Fitting a nanobody to TatD DNase domain containing 3

How can a binder cover exposed hydrocarbon while also satisfying the charges and backbone groups around it? That is the problem at this site on TatD DNase domain containing 3, where leucines and prolines lie among acidic, basic and neutral polar residues on helices and loops.

Target sequence: MRVQFGVDVAFGLHPLFLAQHVPEHLALLAHYLATQRPVAVGECGLDFFVPGLDQAQQEELLLAQLKLARHFDLPVILHIRRSQDRVLKCLRQVRVRGGIAHAFNGSEQQAQAFIDLGFCLGFGGAMTYPGSQRIRRLAANLPLSAIVLETDAPDMVPVWAPDVANVPLNLLRFAEELAVLRQLPLAEVAQATTLNARRVLPGLHVE

Starting nanobody sequence: DVQLQASGGGSVQAGGSLRLSCVASQNFSEFDEPGWYRQVPGSQRERVALILNGRTYYAGSVEGRFTISRDNAKNSIYLQMNNLKPEDSAVYYCRADNRKAYWGQGTQVTVSS

Here is the predicted structure of the unmutated complex.
């Protein structure tokens, strides 16, 4: 699976497509990681919400991709759905440099555990809905250095440009909401989340 | 394993001043977003003052009356509170982040009319 970050890409095997993955896909992934110089391995992870997906097979696939990320010294972009503690267990078994917990929704304790392992937490459109009280409380209270903003596209990941004129309108809207939640100027929030993204995705091409 | 120790609270008449101190057990230069928060019983904690990227930010209710400052050599932040009002009565907590949020134990401020 290929995910685009402007001119940057990530490669990974997503758990929702578990039935479509064959053993040769890991070898192909390793080949692309070696030859294409992506910014991250991902999206990869665990989805324990969708019925009919074998949890043990998902974990094996995740662990294999974490080993590739460690080997190539690449950050990971994680898919986590009702699987936070099991993903954390996998990350402790196969240590990687860090990355992004995409579309994070969990407890503050779980958020801190990901942060301790070198991850930033991704926040996007769900943060803009008043009914998303847990997500909004996390965005308001977590260390600002742990937050990255995400677009709302299905293949989206954090994309930051230094020039405000090139920022997608939905991402600007999410930055404005984060600024309200944190009671900080938009410029401070935009700067912090941009620096966070560059720190956890050091290969990110920013123009 | 970072400890923050808040002190300097007490009782004062309206219009008076207090200075709060918060001392960290480790080098404060490693912390982002040092700040002061307060809580009245039955309410959520609210941010009163913050330092971010060398700039200071204040809640509207205290702007012009409170000043946050930082002394990295002493691993401390301070809150100078002038022209205190009864509505400033609360337990005041310091917070600092270094990829983890650390909280002080709080110090009571009581302002009588």
């Amino acid at each position: 699976m290929r995910v685009q970050f402007g001119v940057d890409v990530a490669f990974g095997l997503h758990p929702l497509f578990l039935a479509q993955h064959v053993p040769e896909h890991l070898a192909l992934l390793a080949h692309y990681l070696a030859t294409q110089r992506p910014v991250a391995v991902g999206e990869c992870g665990l989805d324990f919400f969708v019925p009919g997906l074998d949890q043990a097979q998902q974990e094996e696939l995740l662990l294999a991709q974490l080993k590739l990320a460690r080997h190539f010294d690449l950050p990971v972009i994680l898919h986590i759905r009702r699987s936070q503690d099991r993903v954390l267990k996998c990350l402790r078994q196969v240590r990687v440099r860090g990355g992004i917990a995409h579309a994070f929704n969990g407890s503050e304790q779980q958020a801190q555990a990901f942060i301790d392992l070198g991850f930033c937490l991704g926040f996007g459109g769900a943060m803009t809905y008043p009914g998303s009280q847990r997500i909004r409380r996390l965005a308001a209270n977590l260390p600002l250095s742990a937050i990255v903003l995400e677009t709302d596209a299905p293949d989206m990941v954090p994309v930051w440009a230094p020039d405000v004129a090139n920022v997608p309108l939905n991402l600007l809207r999410f930055a404005e909401e984060l600024a309200v939640l944190r009671q900080l100027p938009l410029a401070e929030v935009a700067q912090a989340t941009t620096l966070n993204a560059r720190r956890v995705l050091p290969g990110l091409h920013v123009e | 394993d970072v400890q923050l120790q808040a002190s300097g609270g007490g009782s004062v008449q309206a219009g008076g001043s207090l200075r709060l101190s918060c001392v960290a057990s480790q080098n404060f230069s490693e912390f982002d977003e040092p700040g002061w928060y307060r809580q009245v019983p039955g309410s959520q904690r609210e941010r009163v003052a913050l330092i971010l990227n060398g700039r200071t930010y204040y809640a509207g209710s205290v702007e012009g009356r409170f000043t946050i400052s930082r002394d990295n050599a002493k691993n401390s932040i301070y809150l100078q509170m002038n022209n205190l009002k009864p509505e400033d009565s609360a337990v005041y907590y310091c917070r600092a982040d270094n990829r983890k949020a650390y909280w002080g134990q709080g110090t009571q401020v009581t302002v009588s009319s």

Every structure and outcome here comes from a model's prediction of the interface, and none from an experiment. Residues are numbered sequentially along each chain, without an antibody numbering scheme. Each round makes substitutions in the template, the best design so far, and is judged against it. CDR1, CDR2 and CDR3 are the nanobody's variable loops.

1. What does R55H do in CDR2? Prediction: the modelled interaction stays about the same. The binder's Arg55 forms a salt bridge with target Glu188, whereas the shorter, mostly neutral histidine only grazes it. That bridge therefore seems dispensable here. The template is unchanged.

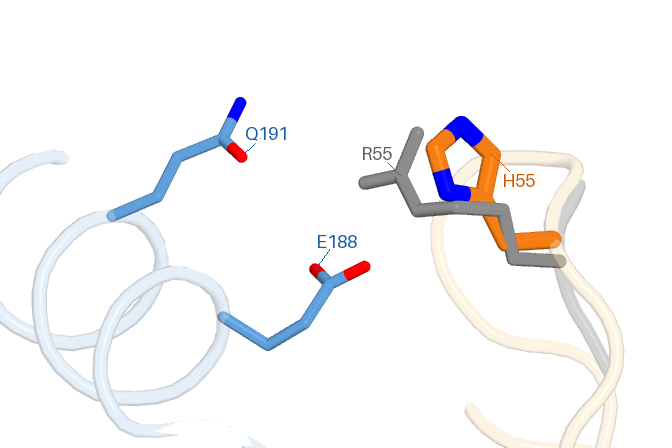
R55H near target Glu188 and Gln191, with the old side chain in gray, the new one in orange and target residues in blue. In every panel, a dashed line is a polar contact in that particular model; only those that persist from model to model count as bonds in the text.

2. How does R55K in CDR2 fare alongside R95F in CDR3? Prediction: the modelled interaction gets weaker, and the model cannot place the binder reliably. Lysine keeps the charge that faced target Glu188. Phenylalanine removes a positive charge near target Arg182, but also the group that hydrogen-bonds to the backbone of target Asn141. Losing that bond may be the greater cost, though the pair cannot show this. Neither substitution is kept.

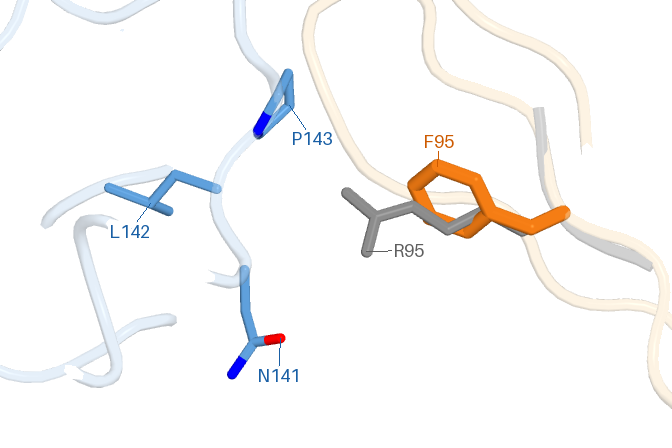
R95F, overlaid on the template's pose, with target Asn141, Leu142 and Pro143.

3. What follows from N53H in CDR2 with R99V in CDR3? Prediction: a weaker modelled interaction, with no dependable pose. In the template, Asn53 hydrogen-bonds to target Glu188, while Arg99 bonds through its backbone to target Gln112 and sits near the like-charged target Arg199. Valine would remove that repulsion, but it may be too short for this spot, or histidine may fit poorly. Both are dropped.

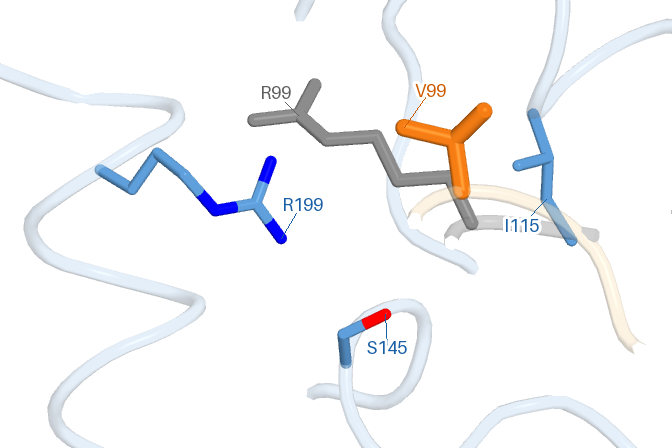
R99V with target Ile115, Ser145 and Arg199.

4. Suppose R55K is paired with D97S in CDR3? Prediction: the modelled interaction gets stronger. Lys55 preserves the salt bridge to target Glu188, and Ser97 rests against target Pro143 as aspartate did. The binder's Leu52 now also reaches target Leu144, and the backbone of its Asn98 bonds to target Ser145. A neutral serine plausibly suits a proline neighbour better than a carboxylate does, although the credit is shared. Both enter the template.

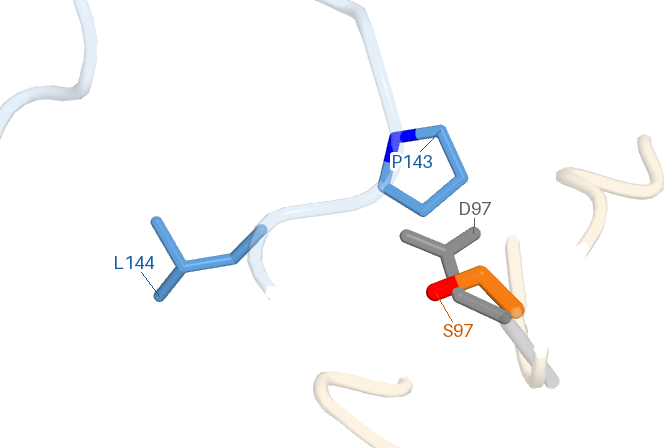
D97S with target Pro143 and Leu144.

5. What happens with E33V in CDR1 and Y57L in CDR2? Prediction: the modelled interaction becomes much weaker, and the pose is uncertain. The binder's Glu33 pairs with target Arg182 and bonds to the backbone of target Leu144. Its Tyr57 lies against target Leu184, Pro185 and Glu188, hydrogen-bonding to the last. Valine and leucine can make none of these polar links, so either could be responsible. The template stands.

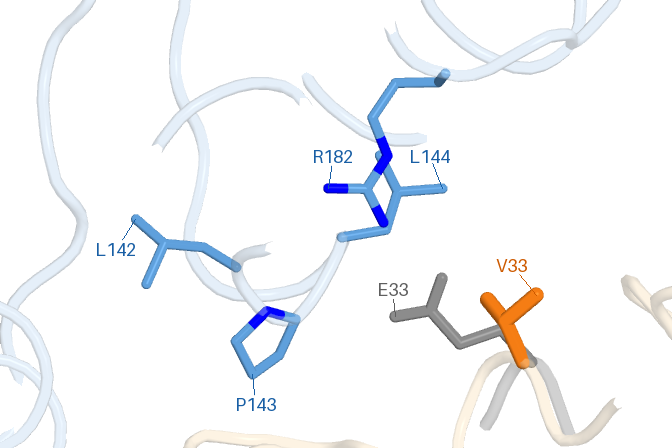
E33V, overlaid on the template's pose, with target Leu142, Pro143, Leu144 and Arg182.

6. What about L52W in CDR2 together with K100N in CDR3? Prediction: the modelled interaction weakens sharply, leaving no convincing pose. The binder's Leu52 nestles against target Leu144, Leu184 and Glu188, and its Lys100 lies along target Gln112. Tryptophan may crowd the first site, and asparagine may fall short at the second. The pair is discarded.

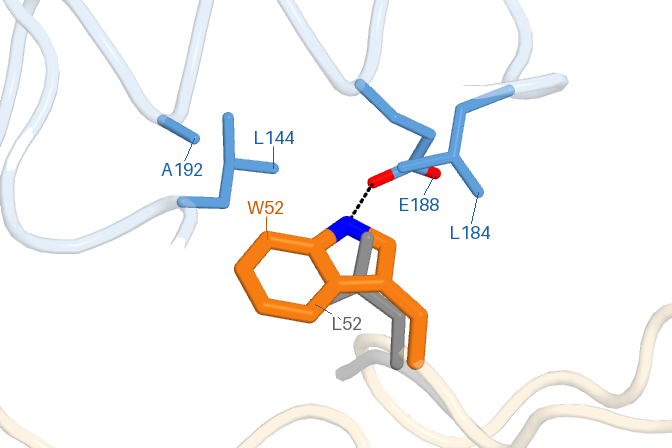
L52W with target Leu144, Leu184, Glu188 and Ala192.

7. What does L52N do alone in CDR2? Prediction: a far weaker modelled interaction, with the binder's placement in doubt. Asparagine is close to leucine in size but sets a polar amide against target Leu144 and Leu184. Taken with the tryptophan variant, this suggests that the position needs a nonpolar side chain of moderate bulk. Leu52 stays.

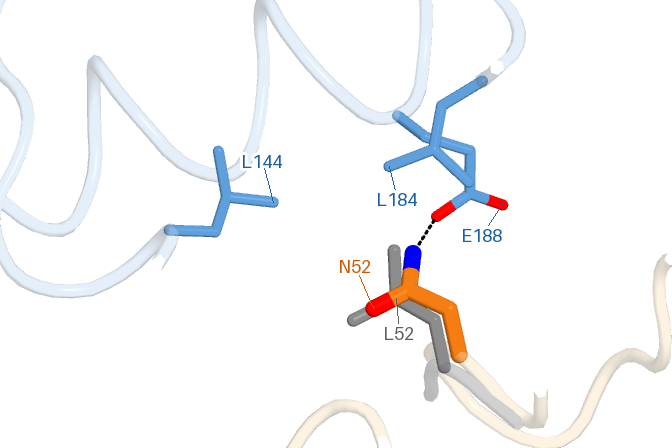
L52N with target Leu144, Leu184 and Glu188.

8. How do the CDR3 neighbours R99F and K100R fare? Prediction: together they strengthen the modelled interaction. Phe99 gives up arginine's hydrogen bond to the backbone of target Ile115, keeps the backbone bond to target Gln112, and settles against target Ser145 and Arg199. Arg100 still lies along Gln112 and adds a salt bridge to target Asp116. An uncharged ring beside arginine and a cation beside aspartate both make chemical sense, and either may drive the gain. Both are carried forward.

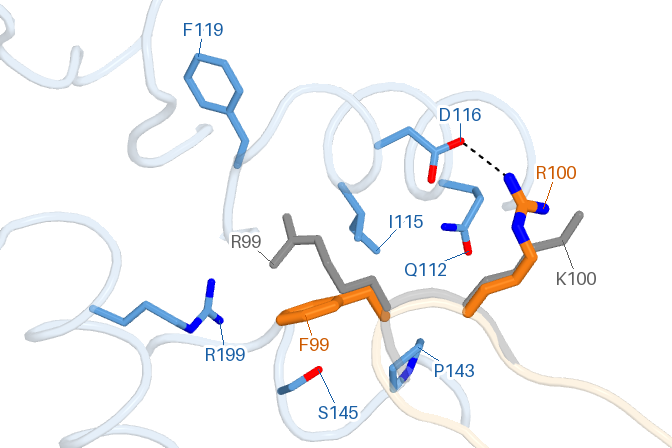
R99F and K100R with target residues including Gln112, Asp116, Ser145 and Arg199.

9. What is the effect of Y57D in CDR2? Prediction: the modelled interaction gets much weaker, and no trustworthy pose emerges. Aspartate removes the ring that covered target Leu184 and Pro185. It also replaces a hydrogen-bond donor to target Glu188 with a negative charge, which probably compounds the loss. Tyr57 remains.

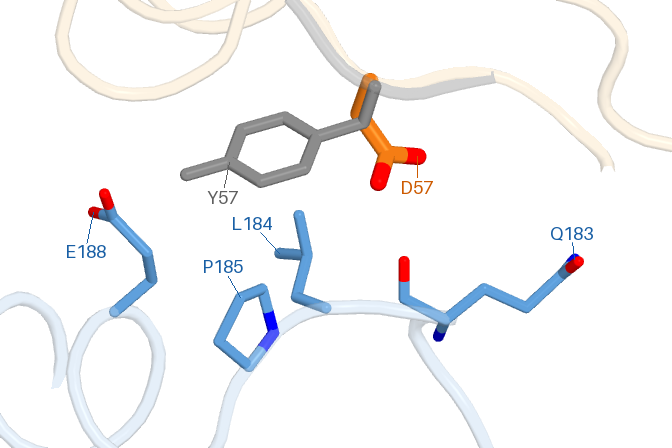
Y57D, overlaid on the template's pose, with target Gln183, Leu184, Pro185 and Glu188.

10. And D32V in CDR1? Prediction: the modelled interaction grows stronger. Neither aspartate nor valine touches the target consistently here. The binder's neighbouring Glu33 regains close contact with target Leu144, while its Lys55 loses the salt bridge to target Glu188. An indirect effect on loop shape is possible, but the contacts do not fully explain the gain. Val32 joins the template.

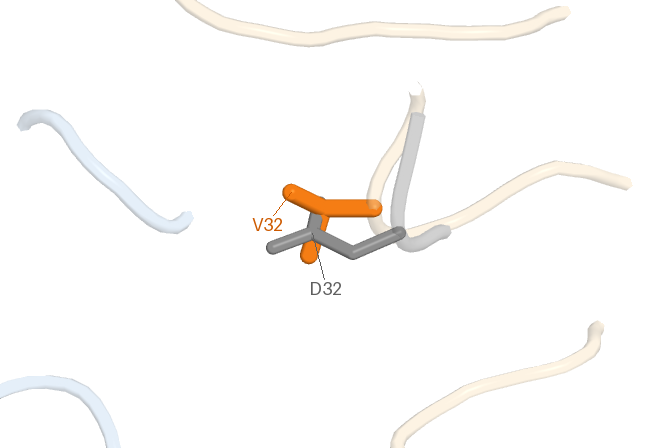
D32V, with no target residue near enough to be drawn.

11. What comes of S29D in CDR1 plus S97E in CDR3? Prediction: the modelled interaction is greatly weakened, and the pose becomes unreliable. The binder's Ser29 has no lasting target contact, and its Ser97 only brushes target Pro143. Glutamate puts a larger, charged group beside that proline, which would fit the reading of round 4, though Asp29 could also contribute. Neither is adopted.

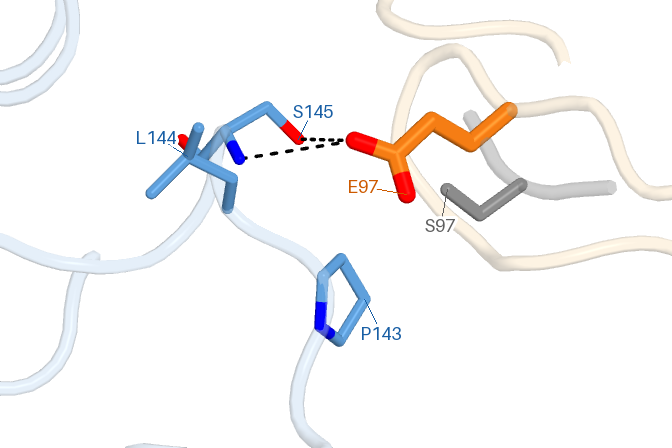
S97E with target Pro143, Leu144 and Ser145.

12. How does K55R in CDR2 combine with N98L in CDR3? Prediction: the modelled interaction gets far weaker, without a well-defined pose. In the template, Lys55 hardly reaches target Glu188, and Asn98 bonds to target Ser145 through its backbone, which leucine also has. Arginine was accommodated at position 55 in the starting design, so these contacts offer no clear explanation. The template is retained.

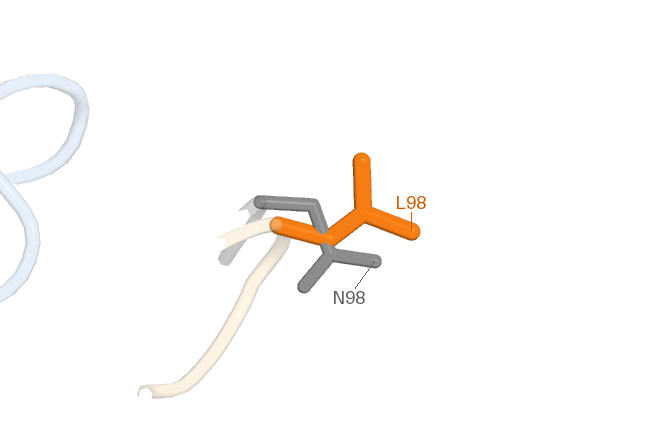
N98L, with no target residue close enough to appear.

13. What if N98L comes with P34M in CDR1? Prediction: this pair makes the modelled interaction stronger. Met34, like the proline, makes no stable target contact, and Leu98 loses the bond to target Ser145, only skimming it and Pro143. The binder's Lys55 recovers its bridge to target Glu188, while its Asn53 stops bonding to Glu188 and its Arg47 no longer packs against target Gln183. Replacing a rigid proline may let the backbone adjust, but the contacts leave the gain unexplained. Comparison with round 12 suggests that the effect of Leu98 depends on its companions. Both are kept.

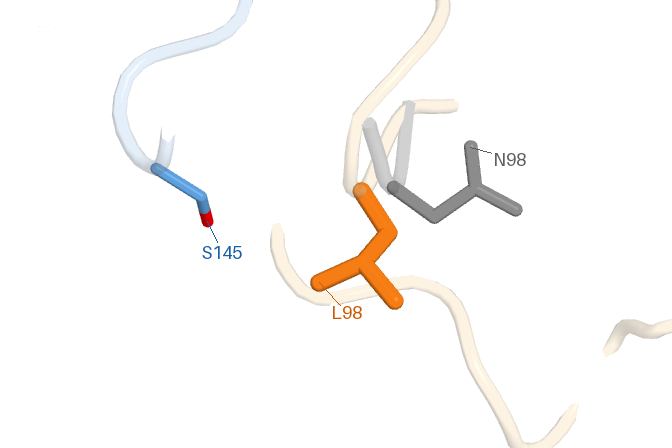
N98L with target Ser145.

14. Where do L50F and Y57V, both in CDR2, lead? Prediction: to a much weaker modelled interaction and no credible pose. The binder's Leu50 makes only glancing contact with target Leu184, and phenylalanine might crowd it. Valine lacks both the broad ring that Tyr57 lays over target Leu184 and Pro185 and its hydroxyl for target Glu188, so it is the likelier cause. Both are set aside.

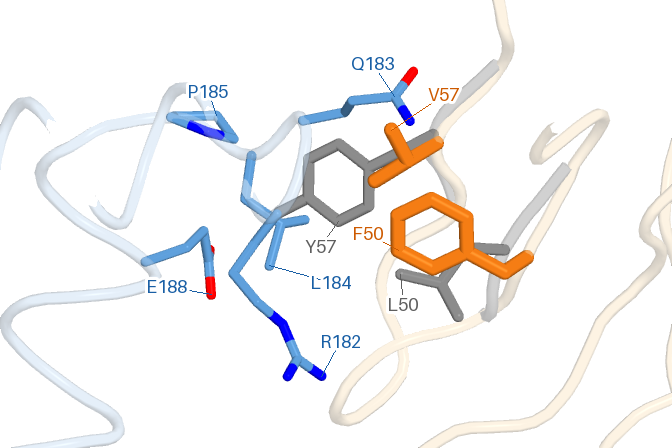
Y57V and L50F, overlaid on the template's pose, with target Arg182, Gln183, Leu184, Pro185 and Glu188.

15. What do L52Q and Y57S do in CDR2? Prediction: the modelled interaction weakens greatly, and the binder has no settled placement. Glutamine brings a polar group to target Leu144 and Leu184, while serine is probably too short to cover target Pro185 or reach Glu188. Their effects cannot be separated, but both agree with earlier rounds at these positions. The template stays as it is.

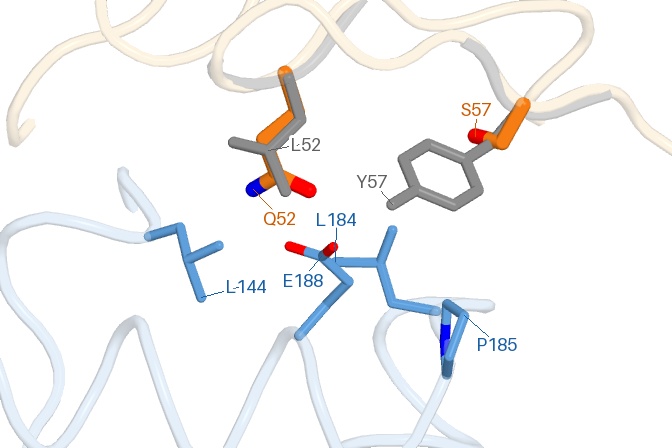
L52Q and Y57S, overlaid on the template's pose, with target Leu144, Leu184, Pro185 and Glu188.

The best design is the one from round 13, carrying D32V, P34M, R55K, D97S, N98L, R99F and K100R. Its modelled interaction is far stronger than the starting design's, and its interface is predicted with confidence.

Final nanobody sequence: DVQLQASGGGSVQAGGSLRLSCVASQNFSEFVEMGWYRQVPGSQRERVALILNGKTYYAGSVEGRFTISRDNAKNSIYLQMNNLKPEDSAVYYCRASLFRAYWGQGTQVTVSS

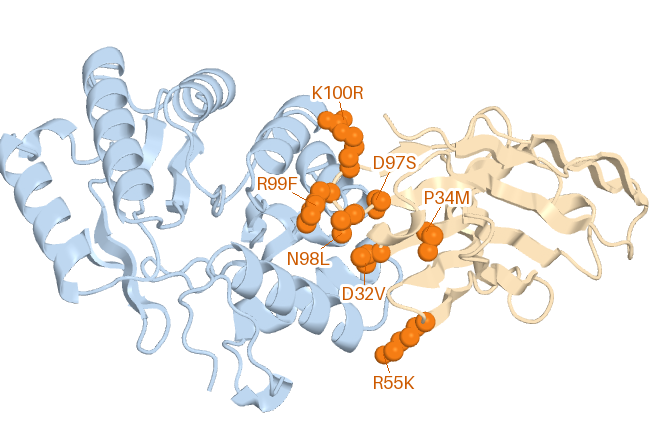
The final complex, with the target in pale blue, the binder in pale orange and the side chains that differ from the start as orange spheres.

So what does this target want? The predictions favor a nonpolar centre, with binder Leu52 against target Leu144 and Leu184, and binder Tyr57 covering Leu184 and Pro185 while bonding to Glu188. Around it, the model retains an acid at binder position 33 for target Arg182 and the Leu144 backbone, with Arg47 and Arg95 as donors to the target's backbone. Lys55 pairs with target Glu188, although that bridge appears optional.

In CDR3, the predictions favor a small neutral residue at 97, an aromatic ring at 99 against target Arg199, and arginine at 100 for target Asp116. Val32 and Met34 belong to improved designs without steadily touching the target. The predictions argue most clearly against a polar side chain at 52 or replacing Tyr57. On the less certain evidence of paired substitutions, they also discourage great bulk at 52, an acid at 97, and nonpolar replacements for Glu33 or Arg95.